# Nanobody mutations against a DUF7716 domain

The target is a DUF7716 domain-containing protein from Rhodobacterales.

Target sequence: MIDTTLGDIMENLDRFSWKDWVFIQIEEKISSSSRCLVIDTNEAELGSDNFTPLAAERLGMKEFLSIQDLQGVLKYLAHYQTNASTAAKCAAATYYFEYDAFMPSEMLNRAGFAGGSNS

Starting nanobody (both chains are numbered sequentially): EVQLQASGGGFVQPGGSLRLSCAASGSISSLFMVGWFRQAPGKEREFVSAIMIAVEGWSYYADSVKGRFTISRDNSKNTVYLQMNSLRAEDTATYYCAPYTPFKSPSEYPYWGQGTQVTVSS

Co-folded model of the target and the binder:
């Protein structure tokens, strides 16, 4: 089990096993600093619902995406954004989490990110 | 379901600025994305800008407004804003905000609330 941030995960995906799952703490919004647990759910002690890892349940974390899902998200993003920022990677992952689909290419080609080139 | 209401339109000279507000009837944090759209007389409604509510730092702009318009939010006020700078006559339109669905065109949205008129004229 690895306790880290979403940003660290998105920048270091090759450090994690493809079968592991990310659990995320969502307060108001998701950001690169959002606290995550990366868990091998096949070996984890389970909480009260017999599905959620006990460690994630105790922290009130939500199931986010598998490392395999995130690998797919970043591979797809790389076709449209060379050297995507950490914020772009987190947004693409969060989009996939919400819609179970990759962010459309039109949005990727026209994406602007707050605090960047649009000011 | 959260209702969104646009306001803050007005008359402005070319090169001027306006800030539009999109106020939510319930918690705006229940929405994934909010978008701004506009419709000029005799034209189809078109996309202007969108912001993810669920994640920090993501926004999206139509090419015609990129660099001039800035979308933002203030969760403490339950509101999304559109700061419009360097306004041009072609920005004259009724502006609307809605929960944004990126795989749908504006013609596919079932409801539009009241808009706010922006008029850019000498």

Every structure and binding outcome here is computed, and none is measured.

## Trial 1: Val55 to Phe, Gly57 to Tyr, Tyr100 to Phe

Q: Binder Val55 rests against target Ile30, Ala91 and Thr94, Gly57 hydrogen-bonds to target Ala114 through the backbone, and Tyr100 grazes target Tyr99. What do these aromatic replacements do?

A: The variant is inferior by the score and has no reliable pose, so the starting design stays. Tyrosine may not fit where glycine sits, but no mutation is tested alone.

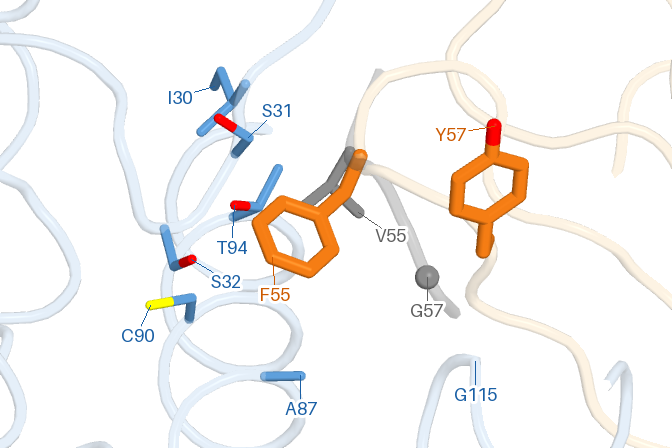
Val55 to Phe and Gly57 to Tyr near target Ile30, Thr94 and Gly115, with old side chains gray, new ones orange and target residues blue. These views use one predicted model apiece and draw its polar contacts as dashes; some don't hold up in repeat predictions, and the text doesn't count them.

## Trial 2: Phe32 to Pro, Val55 to Phe, Phe103 to Asp

Q: Binder Phe32 lies against target Thr94, Tyr95, Glu98 and Tyr99, Val55 against target Ile30, Ala91 and Thr94, and Phe103 against target Tyr99. How does rearranging the rings fare?

A: Superior by the score, this becomes the best design so far. The pose shifts: Pro32 touches target Tyr99, Asp103 has no lasting contact, and Phe55 adds target Ser31 and Cys90 to valine's partners. The ring probably fills that patch better, though the credit is shared.

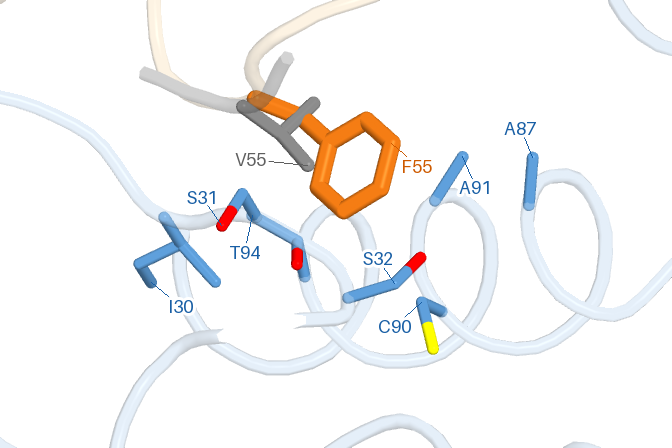
Val55 to Phe beside target Ile30, Ser31, Cys90, Ala91 and Thr94.

## Trial 3: Phe55 to Leu, Tyr100 to Arg, Pro102 to Ala

Q: Binder Phe55 covers the target's Ile30 patch, Tyr100 hydrogen-bonds to target Arg110, and Pro102 touches target Met107. What follows when all three change?

A: By the score, the result is far inferior to the best design so far. No dependable pose emerges. Leucine may underfill the patch, and Arg100 may repel target Arg110.

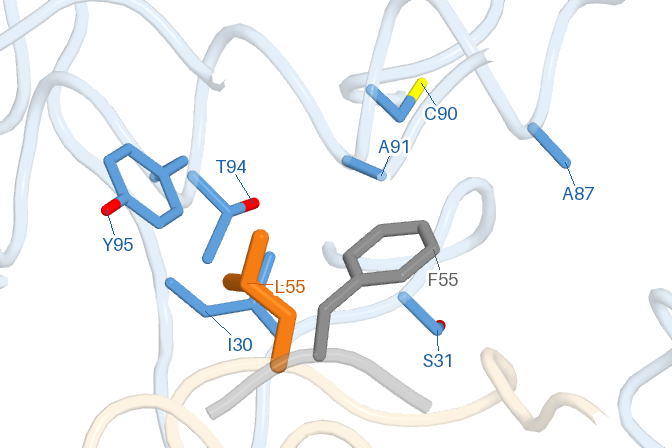
Phe55 to Leu, overlaid on the earlier pose, near target Ile30, Cys90 and Thr94.

## Trial 4: Met33 to Leu, Met52 to Phe

Q: Binder Met33 contacts target Met107, and Met52 contacts target Thr94 and Tyr95. What comes of replacing both methionines?

A: The pair is superior by the score and is carried forward. Leu33 keeps its partner, while Phe52 adds target Ala91 and Met107, although binder Trp58 loses target Met103. A rigid ring plausibly bridges these hydrophobic surfaces better, but Leu33 may contribute too.

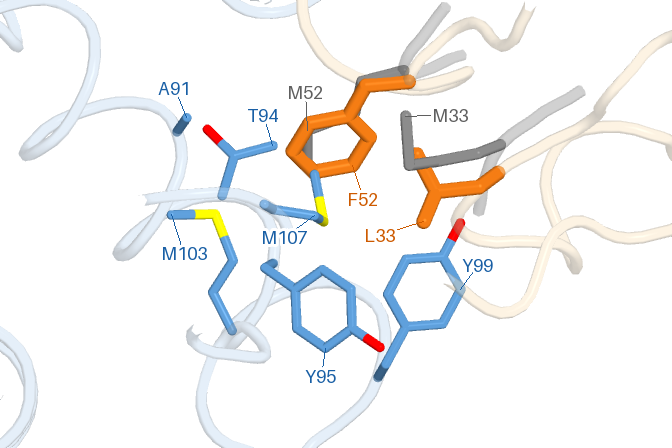
Met52 to Phe and Met33 to Leu with target Ala91, Thr94, Tyr95 and Met107.

## Trial 5: Pro32 to Leu, Phe52 to Leu, Pro102 to His

Q: Binder Pro32 sits against target Tyr95 and Tyr99, Phe52 spans target Ala91, Thr94, Tyr95 and Met107, and Pro102 meets target Glu106. How does this trio compare?

A: It is far inferior by the score and is dropped. Its placement is uncertain. Losing the prolines may loosen the binder's loops, and leucine offers less surface than phenylalanine.

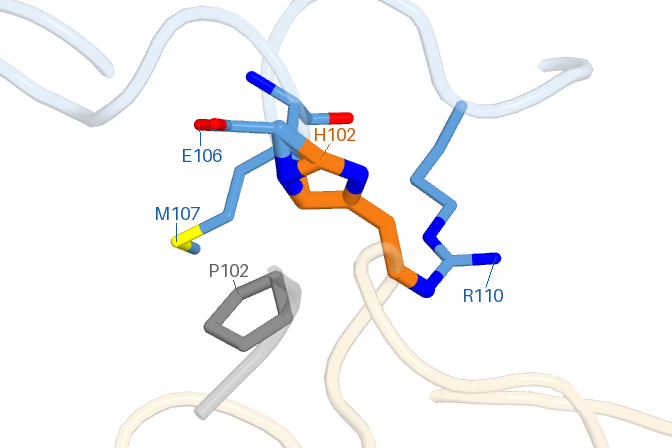
Pro102 to His near target Glu106, Met107 and Arg110.

## Trial 6: Ile28 to Leu, Ala54 to Arg

Q: Binder Ile28 has no stable target contact, while Ala54 touches target Glu98 and shares a backbone hydrogen bond with target Ile30. What does adding a positive charge do?

A: The score marks this variant as inferior, and it is set aside. Leu28 still lacks a steady partner. Arg54 keeps alanine's contacts and forms a salt bridge with target Glu98, but also approaches target Lys62, where repulsion may outweigh the gain.

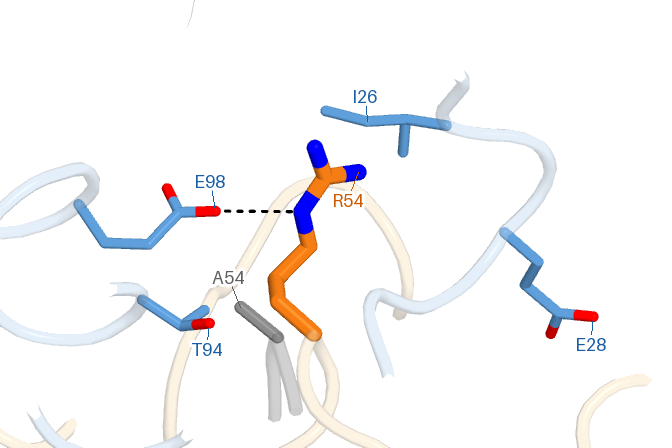
Ala54 to Arg near target Glu28, Thr94 and Glu98.

## Trial 7: Phe55 to Leu, Tyr100 to Lys, Pro102 to Ala

Q: Binder Phe55 occupies the target's Ile30 patch, Tyr100 hydrogen-bonds to target Arg110, and Pro102 touches target Glu106. How does this combination fare with lysine at 100?

A: Again the variant is far inferior by the score, with no trustworthy pose, and is discarded. Lysine is positive like arginine, so repulsion remains possible, but Leu55 and Ala102 also recur from trial 3.

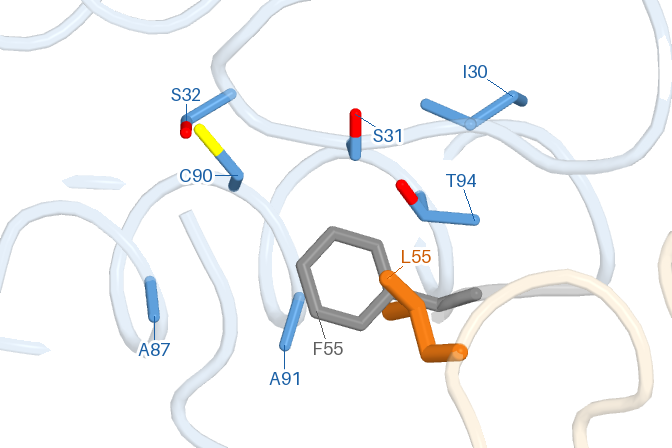
Phe55 to Leu among target Ile30, Ser31, Cys90, Ala91 and Thr94.

## Trial 8: Phe52 to Asp, Tyr100 to Arg, Asp103 to Val

Q: Binder Phe52 lies between target Tyr95 and Met107, Tyr100 bonds to target Arg110, and Asp103 sits against the like-charged target Glu106. What happens when the charges move?

A: The best design so far stands, as this one is far inferior by the score. It finds no convincing pose. Putting aspartate on a hydrophobic surface probably costs more than any relief at 103, and Arg100 may add to that cost.

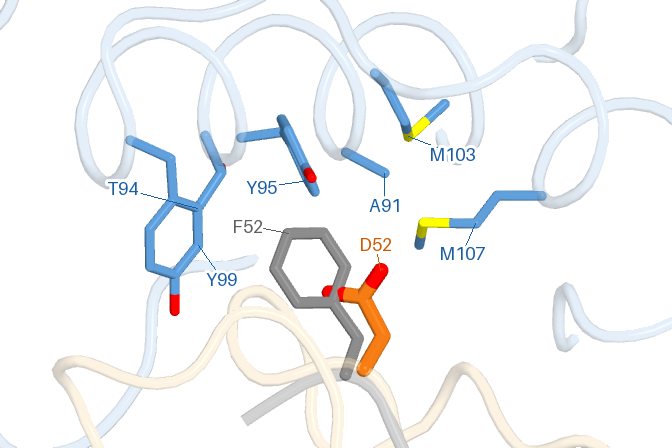
Phe52 to Asp, overlaid on the earlier pose, near target Ala91, Tyr95 and Met107.

## Trial 9: Phe55 to Tyr, Gly57 to Asp, Trp58 to Phe

Q: Binder Phe55 fills the target's Ile30 patch, Gly57 brushes target Ala114, and Trp58 leans on target Met107 and Phe113. What comes of exchanging rings and adding an acid?

A: The outcome is far inferior by the score and is not kept. Tyr55 adds target Ala87 and a hydrogen bond to the target's Ser32 backbone. Asp57 has no steady contact, and Phe58 touches target Ala91, Met107 and Leu108 but loses Phe113. Giving up tryptophan or glycine may outweigh the added contacts.

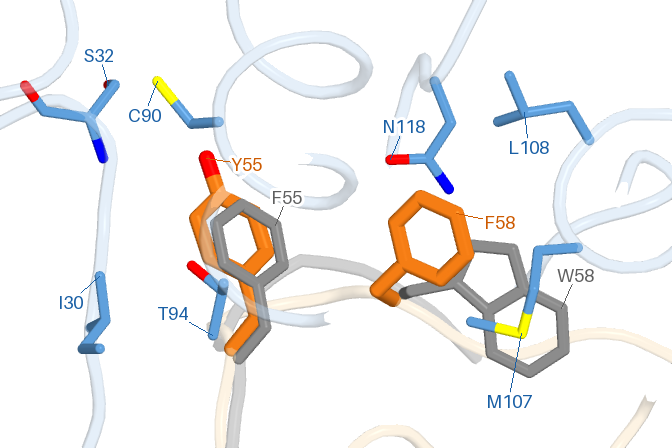
Phe55 to Tyr and Trp58 to Phe near target Ile30, Ser32, Met107 and Leu108.

## Trial 10: Trp58 to Tyr, Tyr100 to Phe

Q: Binder Trp58 contacts target Met107 and Phe113, and Tyr100 hydrogen-bonds to target Arg110. How do these conservative mutations fare?

A: Far inferior by the score, they are left behind. Tyr58 reaches target Ala87, Ala88, Ala91, Ala111 and Phe113, but both it and binder Phe52 lose target Met107. Phe100 only skims target Tyr99. Poorer coverage of that methionine may explain the loss.

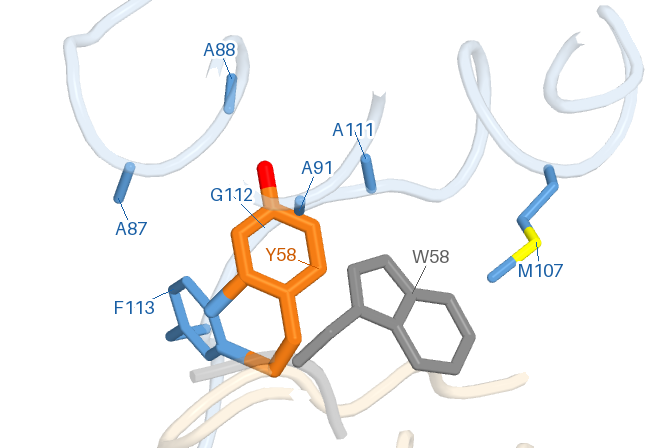
Trp58 to Tyr among target Ala87, Ala88, Ala91, Met107 and Phe113.

## Trial 11: Ser29 to Leu, Tyr100 to Phe

Q: Binder Ser29 makes glancing contact with target Tyr99, and Tyr100 hydrogen-bonds to target Arg110. What does removing both hydroxyls do?

A: This variant is far superior by the score and becomes the best design so far. The Leu29 backbone hydrogen-bonds to target Tyr99, and Phe100 lies against target Arg110, while binder Asn75 loses its packing against target Glu28. Better seating of the loops may help, though neither mutation is isolated. Phe100 also appears in trials 1 and 10, which casts suspicion on Tyr57 and Tyr58.

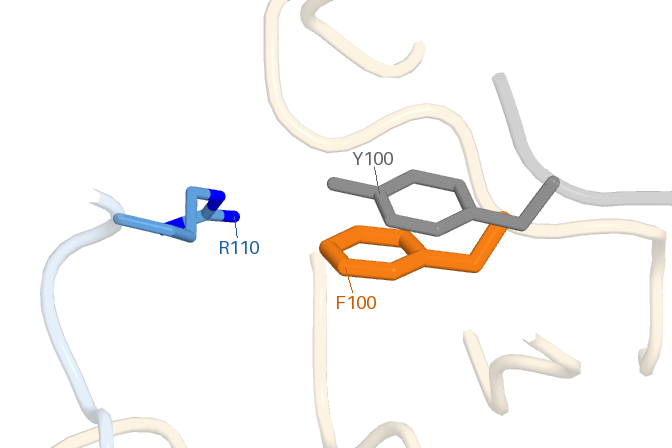
Tyr100 to Phe beside target Arg110.

## Trial 12: Phe52 to Leu, Phe55 to Val, Trp58 to Phe

Q: Binder Phe52, Phe55 and Trp58 surround target Ala91, together reaching target Ile30, Tyr95, Met107 and Phe113. What if all three shrink?

A: The score rates the variant far inferior, so the larger residues stay. No clear pose forms, probably because the hydrophobic center of the interface is underfilled.

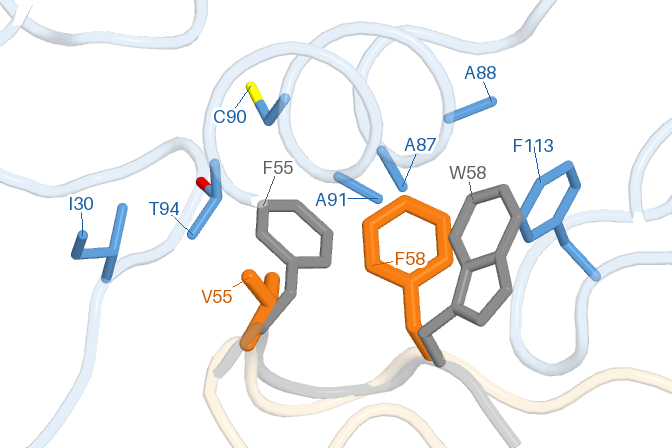
Trp58 to Phe and Phe55 to Val near target Ile30, Ala91 and Phe113.

## Trial 13: Trp58 to Pro, Pro102 to Tyr

Q: Binder Trp58 nestles among target Ala87, Ala88, Ala91, Met107, Leu108 and Phe113. Pro102 touches target Glu106 and Arg110, with a backbone hydrogen bond to the latter. What follows from relocating proline?

A: This design is far inferior by the score and goes no further. Its pose is unresolved. Proline cannot match tryptophan's surface, and Tyr102 may disturb its own loop.

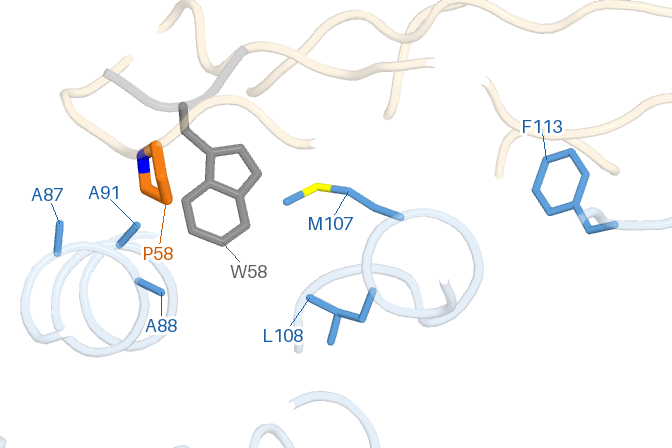
Trp58 to Pro near target Ala88, Met107, Leu108 and Phe113.

## Trial 14: Ser59 to Asp, Pro102 to Ala

Q: Binder Ser59 pairs its backbone with target Ala114, and Pro102 contacts target Glu106 and Arg110. How much do these small residues matter?

A: Changing them proves far inferior by the score, so both remain. The pose moves: Asp59 loses the backbone bond and just grazes target Ser117, while Ala102 shifts to target Tyr95 and Pro104. Binder Leu29 also loses its bond to target Tyr99, suggesting that the disruption spreads.

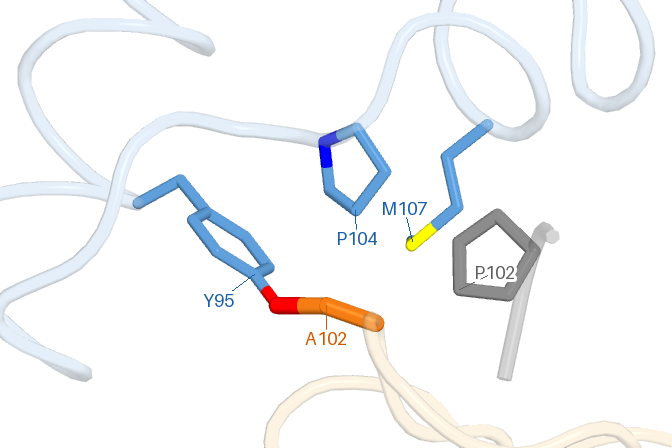
Pro102 to Ala near target Tyr95, Pro104 and Met107, with the old binder overlaid on the new pose.

## Trial 15: Pro32 to Leu, Asp103 to Arg

Q: Binder Pro32 rests on target Tyr95 and Tyr99, and Asp103 lies against target Glu106. What does a charge reversal do alongside leucine?

A: By the score it is far inferior, and it is not adopted. No reliable pose shows whether the opposite charges meet. Leu32 also appears in trial 5, so proline may matter for loop shape.

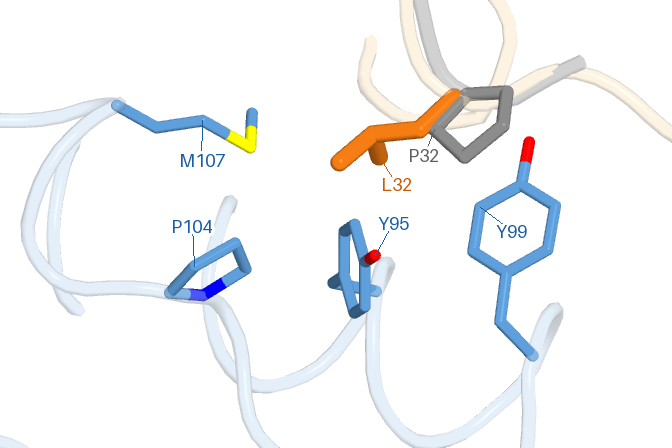
Pro32 to Leu, overlaid on the earlier pose, near target Tyr95 and Tyr99.

## The final design and the target's preferences

The best design overall comes from trial 11 and is far superior to the start by the score, with a confidently predicted interface. It carries Leu29, Pro32, Leu33, Phe52, Phe55, Phe100 and Asp103.

Final sequence: EVQLQASGGGFVQPGGSLRLSCAASGSILSLPLVGWFRQAPGKEREFVSAIFIAFEGWSYYADSVKGRFTISRDNSKNTVYLQMNSLRAEDTATYYCAPFTPDKSPSEYPYWGQGTQVTVSS

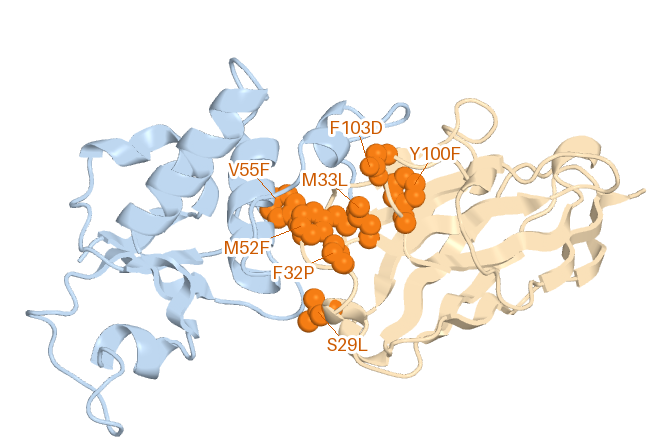
The final complex, with the target pale blue, the binder pale orange and the changed side chains as orange spheres.

The predictions favor large aromatic binder residues around target Ala91: Phe52 toward target Tyr95 and Met107, Phe55 toward Ile30 and Cys90, and Trp58 toward Leu108 and Phe113. Around these, they favor binder Leu29 and Pro32 at target Tyr99, Leu33 at target Met107, and Phe100 and Pro102 at target Arg110. Binder Ala54, Gly57 and Ser59 supply backbone hydrogen bonds and seem best left small.

They disfavor shrinking the central rings, replacing either proline, acids at binder positions 52, 57 or 59, and positive charges at 54, 100 or 103. Each of these is tested alongside other mutations, so its individual cost remains an inference.